# Designing an antibody Fv against NifZ

The target is the nitrogen fixation protein NifZ from Oceanospirillaceae, or possibly one domain of it. The site lies mostly on β-strands, where a hydrophobic patch is bordered by exposed backbone and polar side chains.

Target sequence: MHELLDDPMAGEPEGPLLRCYPALQKGDVVFAATTLVNDGSIPGVEQNQILAEPGTMGMLVNAGHLEEDPAQELLLVGFHLPDGQLVMVTCLPDEISPDAPETALAGS

Starting Fv: VH: EVTLKESGPALVKPTQTLTLTCTFSGFSLVTFFSAQGWIRQPPGKALEWLANIFSDTFLFYNPSLKNRLTISKDTSKNQVVLTMTNMDPVDTATYYCARIDFDPRIVWGQGTMVTVSS VL: DIQMTQSPSSLSASVGDRVTITCLASEDRYIYIAWYQQKPGKAPKLLIYATHKLYSGVPSRFSGSGSGTDYTLTISSLQPEDFATYYCQQLRRVPFTFGGGTKVEIK

The two are predicted to dock like this:
């Protein structure tokens, strides 16, 4: 994913990293908003293995956009698997929440 | 079980460069990512975060020390290395390596005391 | 960077007292907080993670709470082994900064 690391979206000198979540910065903790599964792109992880469930904490590593649709932003997010391994997952904006869900704060 | 051990000099002269190594045991599969970091504590004072490394291209430094610090990971040796340039007596502290992450798998080394003195 | 302002810097208390330690965050967003206990010459020990979750093996007299800018560690009935220095650490955004510490001393 090295194109996401140097994404032209970040090429605006003083603009936000992400238009969809303008307060987010690299290194922010974020949360899965949906169940995320390995689509086969993560080496050493089985296809369709669950990577994160709603409320799972992750870290925003970088941002980008689809090559075929530059208006569609993408988030590169690190998640811990149950064994402790951290995997990098390319997420859609609707798959990520910038703030913890209220139930995860109270109940977790 | 994951354990961490710091190694490096106990005594450094002012202006010299400090190199500290953190060696991991019990976690041989952390080749792509580990939220490894360094923290220091001057005698009788608060903990101060220095740096974290997640990957060669995703790493962070304390802004107050940014031009003095370099953190790197040697995955073949299961080590994280911190280099701190232009040491001064105010840098005298116990230096800890740690796995510090938003995940409860937080592990600290026992620490190594570094004295900066002529 | 998120700054954590911890108070008080020290307090004196007796065995059995209820002790409350506060960390204030420089940003008005939920912050994932870890709380540590540190005794002289030792590395910090994790007490609380995810703001309110008790780490394995930690006595139930310890609890954490908070949201927004205000976060607290509470010891419901102070024990002799609880005289130590306590630190908060924010794990919301790197750099993962620490509060200044609270030294809990015997009265």
């Amino acid at each position: 994913m090295h194109e996401l690391l140097d994404d032209p979206m970040a090429g605006e000198p003083e603009g936000p990293l992400l238009r969809c979540y303008p307060a987010l910065q690299k290194g922010d903790v974020v949360f899965a908003a949906t169940t995320l599964v390995n689509d086969g792109s993560i080496p050493g992880v089985e296809q369709n293995q669950i990577l994160a469930e709603p409320g799972t904490m992750g870290m925003l590593v970088n941002a980008g956009h689809l090559e075929e649709d530059p208006a569609q932003e993408l988030l590169l997010v690190g998640f811990h698997l149950p064994d402790g391994q951290l995997v990098m997952v390319t997420c859609l904006p609707d798959e990520i929440s910038p703030d913890a869900p209220e139930t995860a704060l109270a109940g977790s | 079980e994951v354990t961490l051990k710091e190694s490096g000099p106990a005594l450094v002269k002012p202006t010299q460069t400090l190199t500290l190594t953190c060696t991991f045991s019990g976690f041989s599969l952390v080749t792509f990512f580990s939220a490894q970091g360094w923290i220091r504590q001057p005698p009788g004072k608060a903990l101060e975060w220095l740096a974290n490394i997640f990957s060669d291209t995703f790493l962070f430094y304390n802004p107050s020390l940014k031009n003095r610090l370099t953190i790197s990971k040697d995955t073949s040796k299961n080590q994280v290395v911190l280099t701190m340039t232009n040491m001064d007596p105010v840098d005298t502290a116990t230096y800890y390596c740690a796995r510090i992450d938003f995940d409860p798998r937080i592990v600290w080394g026992q620490g190594t005391m570094v004295t900066v003195s002529s | 960077d998120i700054q954590m302002t911890q108070s008080p810097s020290s307090l004196s208390a007796s065995v059995g007292d209820r002790v409350t330690i506060t960390c204030l965050a420089s940003e008005d967003r939920y912050i994932y907080i870890a709380w540590y206990q540190q005794k002289p010459g030792k590395a910090p020990k994790l007490l609380i993670y995810a703001t309110h979750k008790l780490y394995s093996g930690v006595p139930s007299r310890f609890s954490g709470s908070g949201s927004g800018t205000d976060y607290t560690l509470t010891i419901s009935s102070l024990q002799p082994e609880d005289f130590a220095t306590y630190y908060c650490q924010q794990l919301r955004r790197v750099p993962f900064t620490f509060g200044g510490g609270t030294k809990v001393e015997i009265k």

All structures and effects on binding described here are computed predictions, not measurements. Numbering runs sequentially along each chain. Binder residues are marked VH or VL, and unmarked residues belong to NifZ.

At the start, VH F54, VH F58, VH F102 and VL F96 surround M59, while VH CDR3 meets H80. VL CDR3 pairs its backbone with G27 and V29 and forms a salt bridge to D28. Each step edits the reference, the best design so far, and is judged against it.

## The CDR3 loops and their neighbours

Step 1, VH F54Y/F102S with VL R29N, is predicted to be harmless but no better, so the starting Fv remains the reference. The serine keeps H80 but gives up the phenylalanine's packing on M57 through M59, and the asparagine loses a hydrogen bond to P98. The tyrosine adds L86 and, as the pose shifts, VH P104 reaches M57, which may compensate.

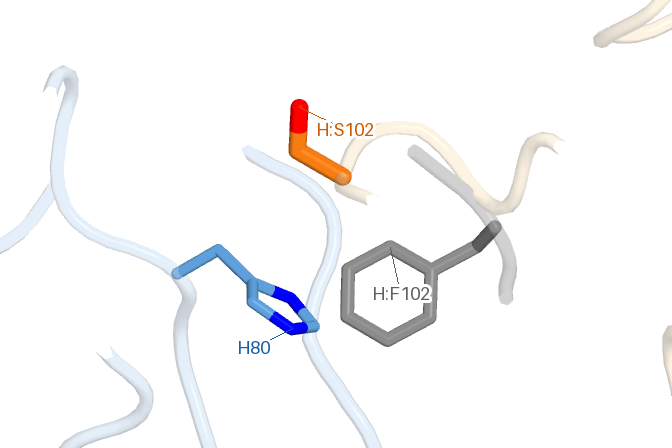
VH F102S beside H80, with the old binder laid onto the new pose, the old side chain gray, the new one orange and target residues blue. Here and below, any dashes link polar atoms that lie close in one sampled model; the text follows the consensus of the predictions, so the two can differ.

Step 2, VH R105G with VL R93Y, is a large predicted loss. The VH arginine hydrogen-bonds to the backbone of L81 and P82, and the VL arginine makes the D28 salt bridge. The variant cannot be placed reliably on NifZ, but neither replacement offers a positive charge.

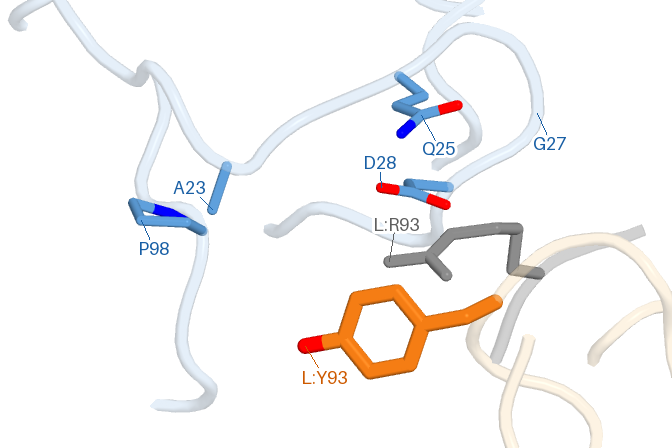
VL R93Y with Q25, G27 and D28.

In step 3, VH D103Q with VL R92Y is expected to hurt badly. In the reference, VH D103 rests against H80, while VL R92 hydrogen-bonds to the backbone of V29 and P98. No dependable complex emerges, possibly because tyrosine cannot reproduce arginine's array of hydrogen-bond donors.

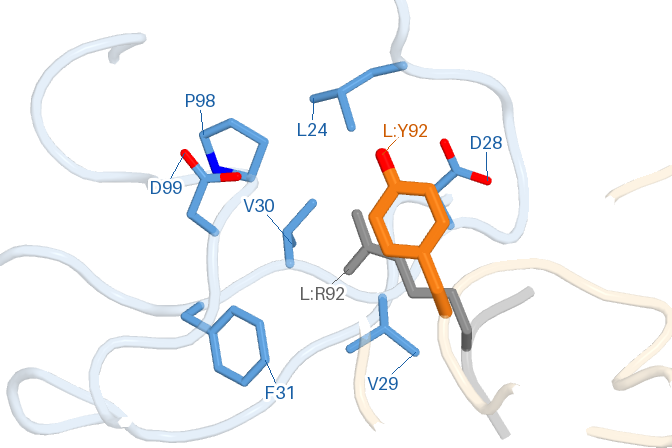
VL R92Y with D28, V29 and P98.

With VL R92I/R93Y in step 4, predicted affinity is much lower. The new contacts are uncertain, but two arginines serving D28, V29 and P98 are gone. Since nothing else changes, this pair appears important, although their separate shares are unknown.

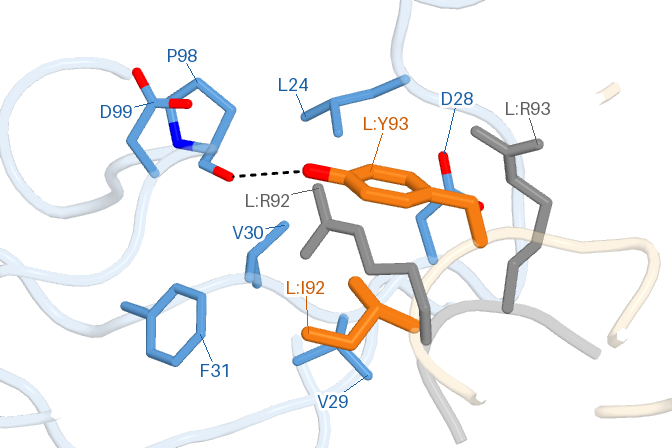
VL R92I/R93Y with D28, V29 and P98.

Step 5, VH F54V/R105F, is predicted to be very harmful. Valine has less reach than the ring that touches M59, and a phenyl ring cannot donate arginine's hydrogen bonds to L81 and P82. Either could matter, and the variant's placement is unresolved.

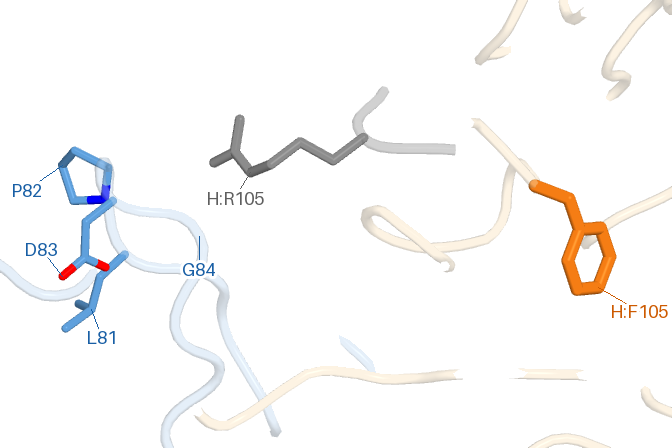
VH R105F near L81 and P82, with the variant laid onto the earlier design's pose.

Step 6, VH R99N/D103N, is a predicted loss. It alters one residue that hydrogen-bonds to the G84 backbone and another that lies against H80. Asparagine may be too short to reach G84, though there is no trustworthy pose to check.

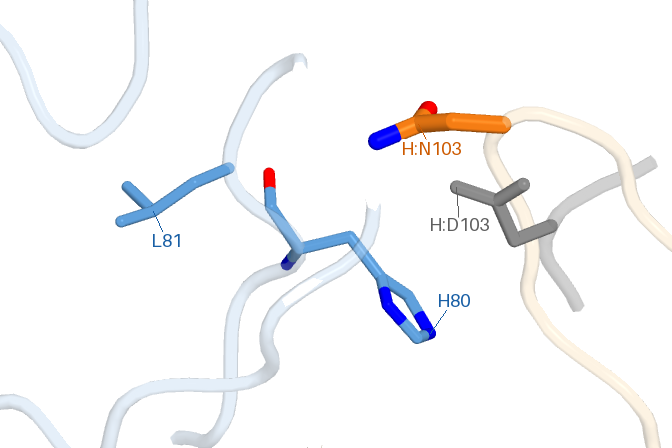
VH D103N near H80 and L81, with the variant laid onto the earlier design's pose.

In step 7, VH F102M with VL R93A lowers predicted affinity sharply, leaving the binding geometry unclear. The ring spanning M57 through M59 and H80 goes, as does the charge facing D28. Because step 1 tolerates losing that ring, suspicion falls on the alanine.

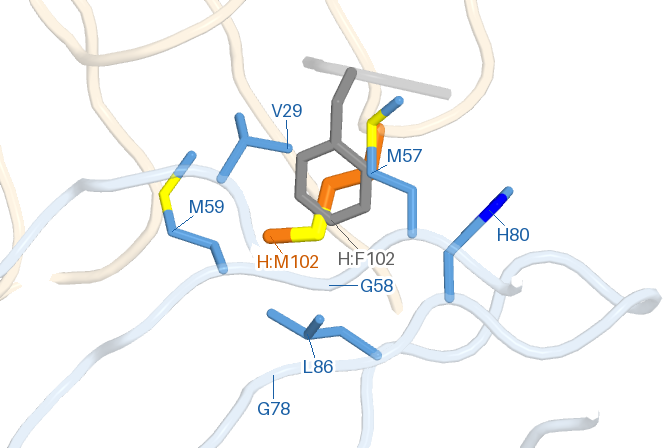
VH F102M with M57, G58, M59 and H80.

Step 8, VH T57Y with VL R92I/F96I, is expected to hurt greatly. VH T57 only grazes L5, whereas VL R92 holds V29 and P98 and VL F96 covers M59. The variant has no convincing pose. Its loss fits the earlier VL R92 replacements, but any of these edits could contribute.

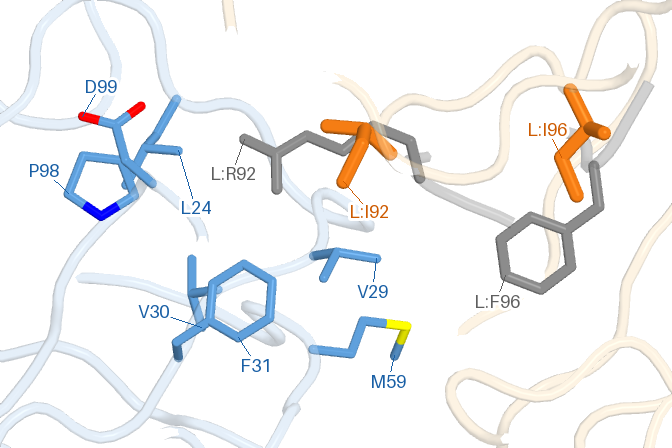
VL R92I/F96I with V29, M59 and P98.

## VH CDR2 and the face around M59

Step 9, VH F54L/S55P/D103W, is a predicted gain and becomes the reference. Where aspartate meets only H80, tryptophan also covers M57 and M59. VH position 54 moves from M59 to L86 and M88, and proline joins it there, replacing a serine with no stable contact. Nearby, VH F58 gains L76 and VH F60 gains G27. Broader burial of hydrophobic surface plausibly explains the result, with the credit belonging to the set.

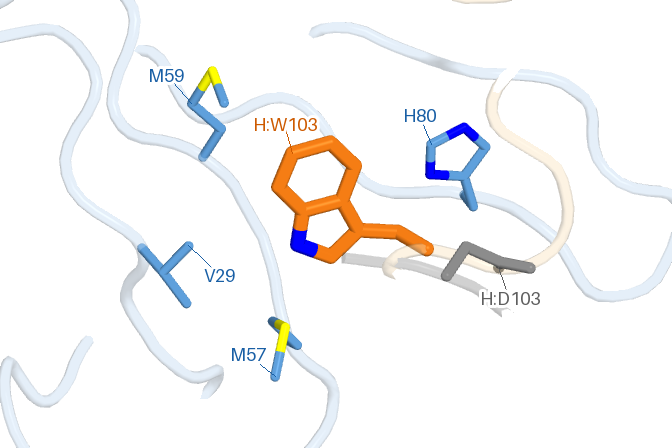
VH D103W with V29, M57, M59 and H80.

Predicted affinity falls steeply in step 10, VH D56N/F60S. VH position 56 is marginal before and after. VH F60, however, lies across K26, G27, M59 and V61, and serine replaces that packing with a hydrogen bond to the K26 backbone. The pose shifts and VH F32 leaves D83 through Q85, suggesting that the lost ring helps seat the Fv.

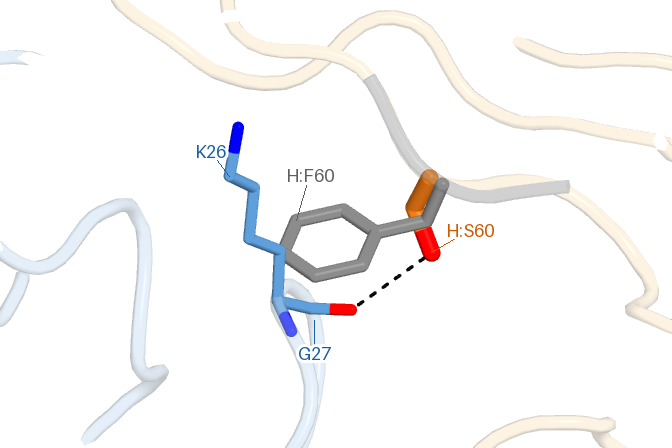
VH F60S near K26 and G27, with the old binder laid onto the new pose.

Step 11, VH F60Q with VL V94W, is predicted to be strongly harmful. It removes the same ring and puts a bulky indole where valine fits against G27. Lost packing and crowding are both plausible, but the modelled complex is too uncertain to distinguish them.

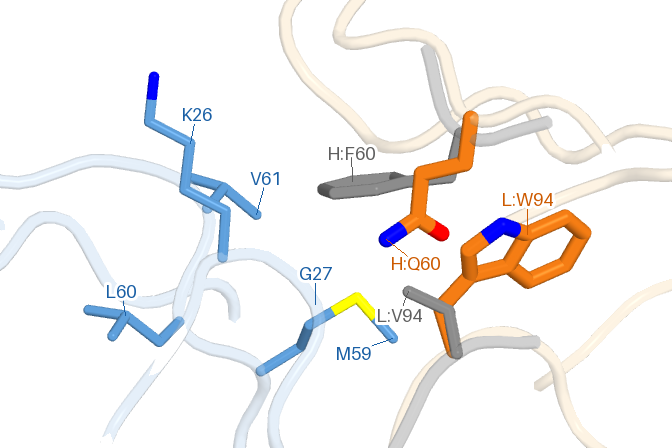
VH F60Q and VL V94W near K26, G27, M59 and V61, with the variant laid onto the earlier design's pose.

## The flanks of the site

Step 12, VH I100S with VL H52I, leaves predicted affinity about level and is not kept. Serine largely withdraws from H80, while the VL isoleucine touches G107 as histidine does. VH W103 gains G58 and VL V94 loses its backbone bond to G27, changes that may balance.

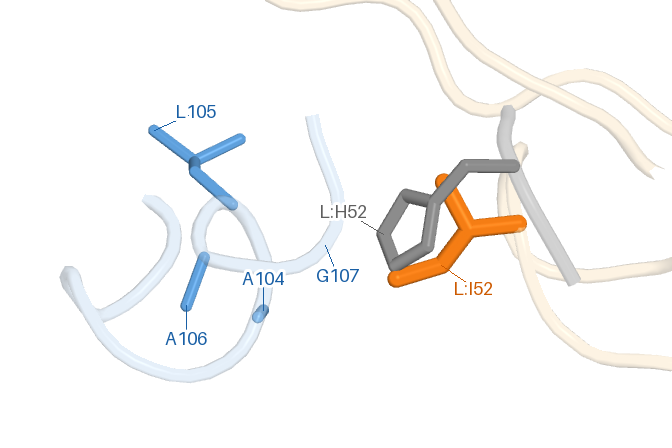
VL H52I with A104 through G107.

In step 13, VH F33L with VL L91V is predicted to be helpful, and both edits carry forward. VH L33 retains the reference's backbone pairing with L86 and adds a hydrogen bond from its own backbone to Q85. VL position 91 still only brushes V29, while VL Y32 gains F31. The smaller side chains may work indirectly, by letting their loops settle closer.

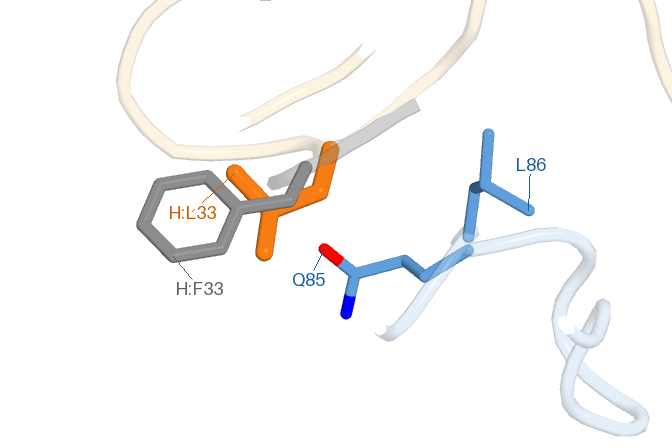
VH F33L with Q85 and L86.

Step 14, VH S34L with VL V94L, brings a large predicted loss. The VL leucine keeps the G27 contacts and adds M59. The VH leucine skims H80 and L86, little more than serine does, but its neighbour VH L33 loses the bonds to Q85 and L86. Extra bulk may be displacing VH CDR1.

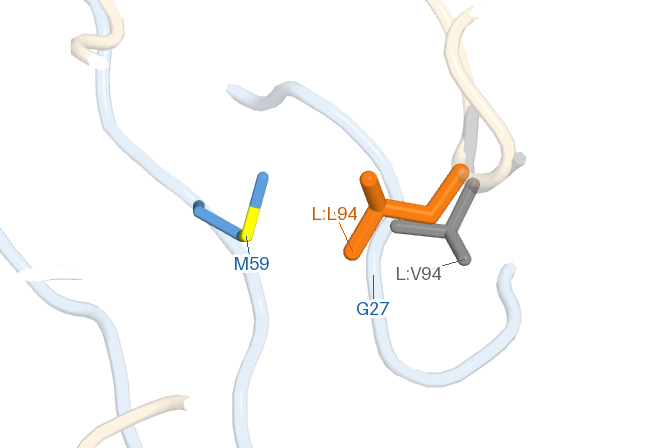
VL V94L with G27 and M59.

Step 15, VH R105F with VL V94L, is predicted to be harmless, and the reference stands. The leucine again reaches M59, so its tolerance here points to VH S34L as the problem in step 14. Neither side chain at VH position 105 holds the target steadily: unlike in step 5, the arginine has no stable bonds to NifZ to lose.

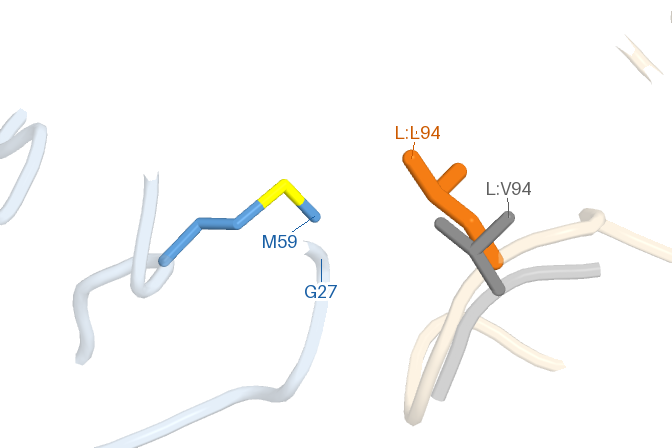
VL V94L beside G27 and M59.

## The surface from D28 to H80

Step 16, VH P104V with VL F96W, is expected to help and gives a new reference. Valine turns proline's glancing contact with M57 into packing, and tryptophan takes over from phenylalanine on M59. VH W103 now hydrogen-bonds to the G78 backbone, and the VH F102 backbone bonds to H80. This closer central fit apparently outweighs losses elsewhere, including the bond from VL R92 to P98, though neither edit is tested alone.

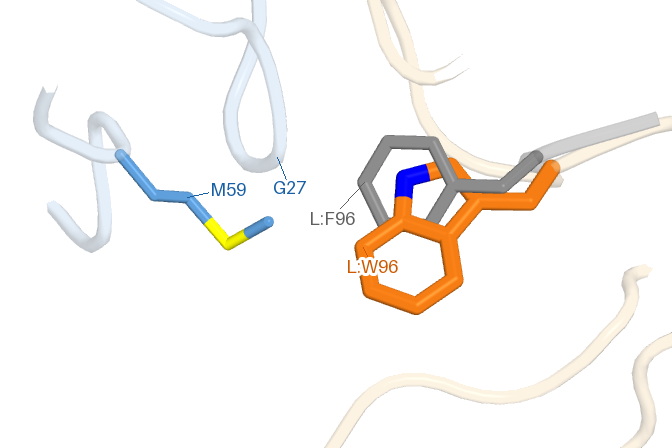
VL F96W with G27 and M59.

For step 17, VH D101N with VL R93K, predicted affinity is lower. Asparagine sits more firmly on H80 than aspartate does. Lysine still touches D28 but loses the salt bridge and the contacts with A23 and Q25, and VL R92 loses its own salt bridge to D28. Positive charge alone seems insufficient, perhaps because this network needs arginine's flat, branched tip.

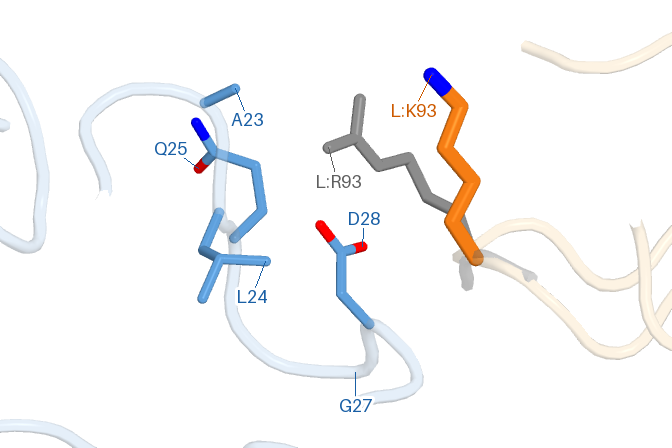
VL R93K with A23, Q25 and D28.

Step 18, VH S34Y/W103Y with VL R93S, is expected to hurt severely. It enlarges a small residue near L86, shrinks the ring spanning M57, M59, G78 and H80, and removes a partner of D28. Without a credible pose, the damage cannot be apportioned.

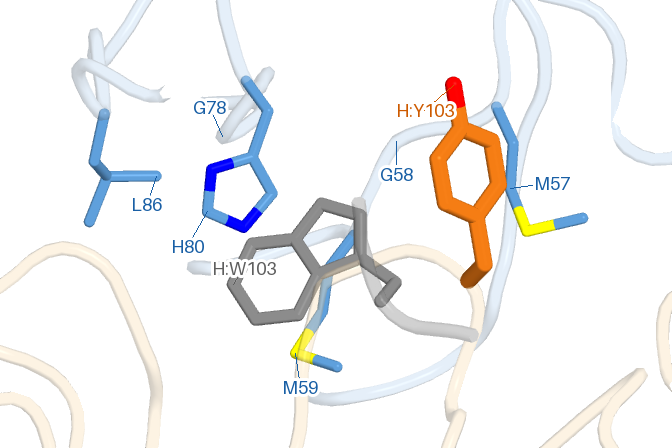
VH W103Y with M57, M59, G78, H80 and L86.

## The whole interface

The best design comes from step 16, with much higher predicted affinity than the start. It carries VH F33L/F54L/S55P/D103W/P104V and VL L91V/F96W.

Final Fv: VH: EVTLKESGPALVKPTQTLTLTCTFSGFSLVTFLSAQGWIRQPPGKALEWLANILPDTFLFYNPSLKNRLTISKDTSKNQVVLTMTNMDPVDTATYYCARIDFWVRIVWGQGTMVTVSS VL: DIQMTQSPSSLSASVGDRVTITCLASEDRYIYIAWYQQKPGKAPKLLIYATHKLYSGVPSRFSGSGSGTDYTLTISSLQPEDFATYYCQQVRRVPWTFGGGTKVEIK

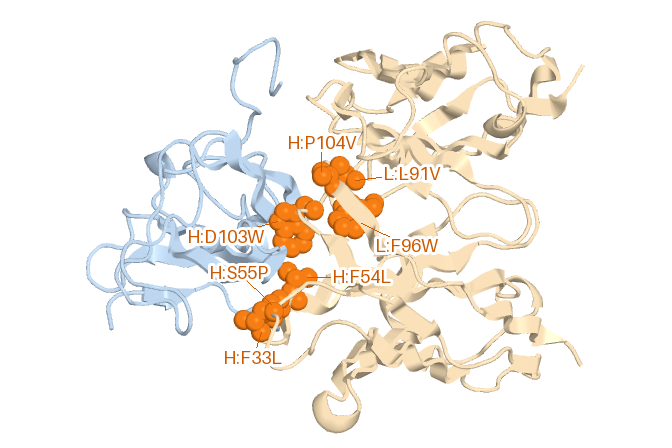
The final complex, with NifZ pale blue, the Fv pale orange and side chains that differ from the start as orange spheres.

The predictions favor broad hydrophobic cover of the methionine-rich face: tryptophan at VH 103 across M57, M59 and H80, valine at VH 104 on M57, and an aromatic ring at VL 96 on M59. Leucine and proline at VH 54 and VH 55 cover the L86 and M88 patch, while phenylalanines at VH 58 and VH 60 extend the packing to V61 and G27.

At the borders, they favor arginines at VL 92 and VL 93 facing D28, with backbone pairing from VL CDR3 to G27 and V29 and from VH L33 to L86. Valine or leucine suits VL 94. They argue against replacing either arginine, even with lysine at VL 93, making VH 60 polar, or adding bulk at VH 34. Because every step combines edits, these preferences for single positions remain inferences.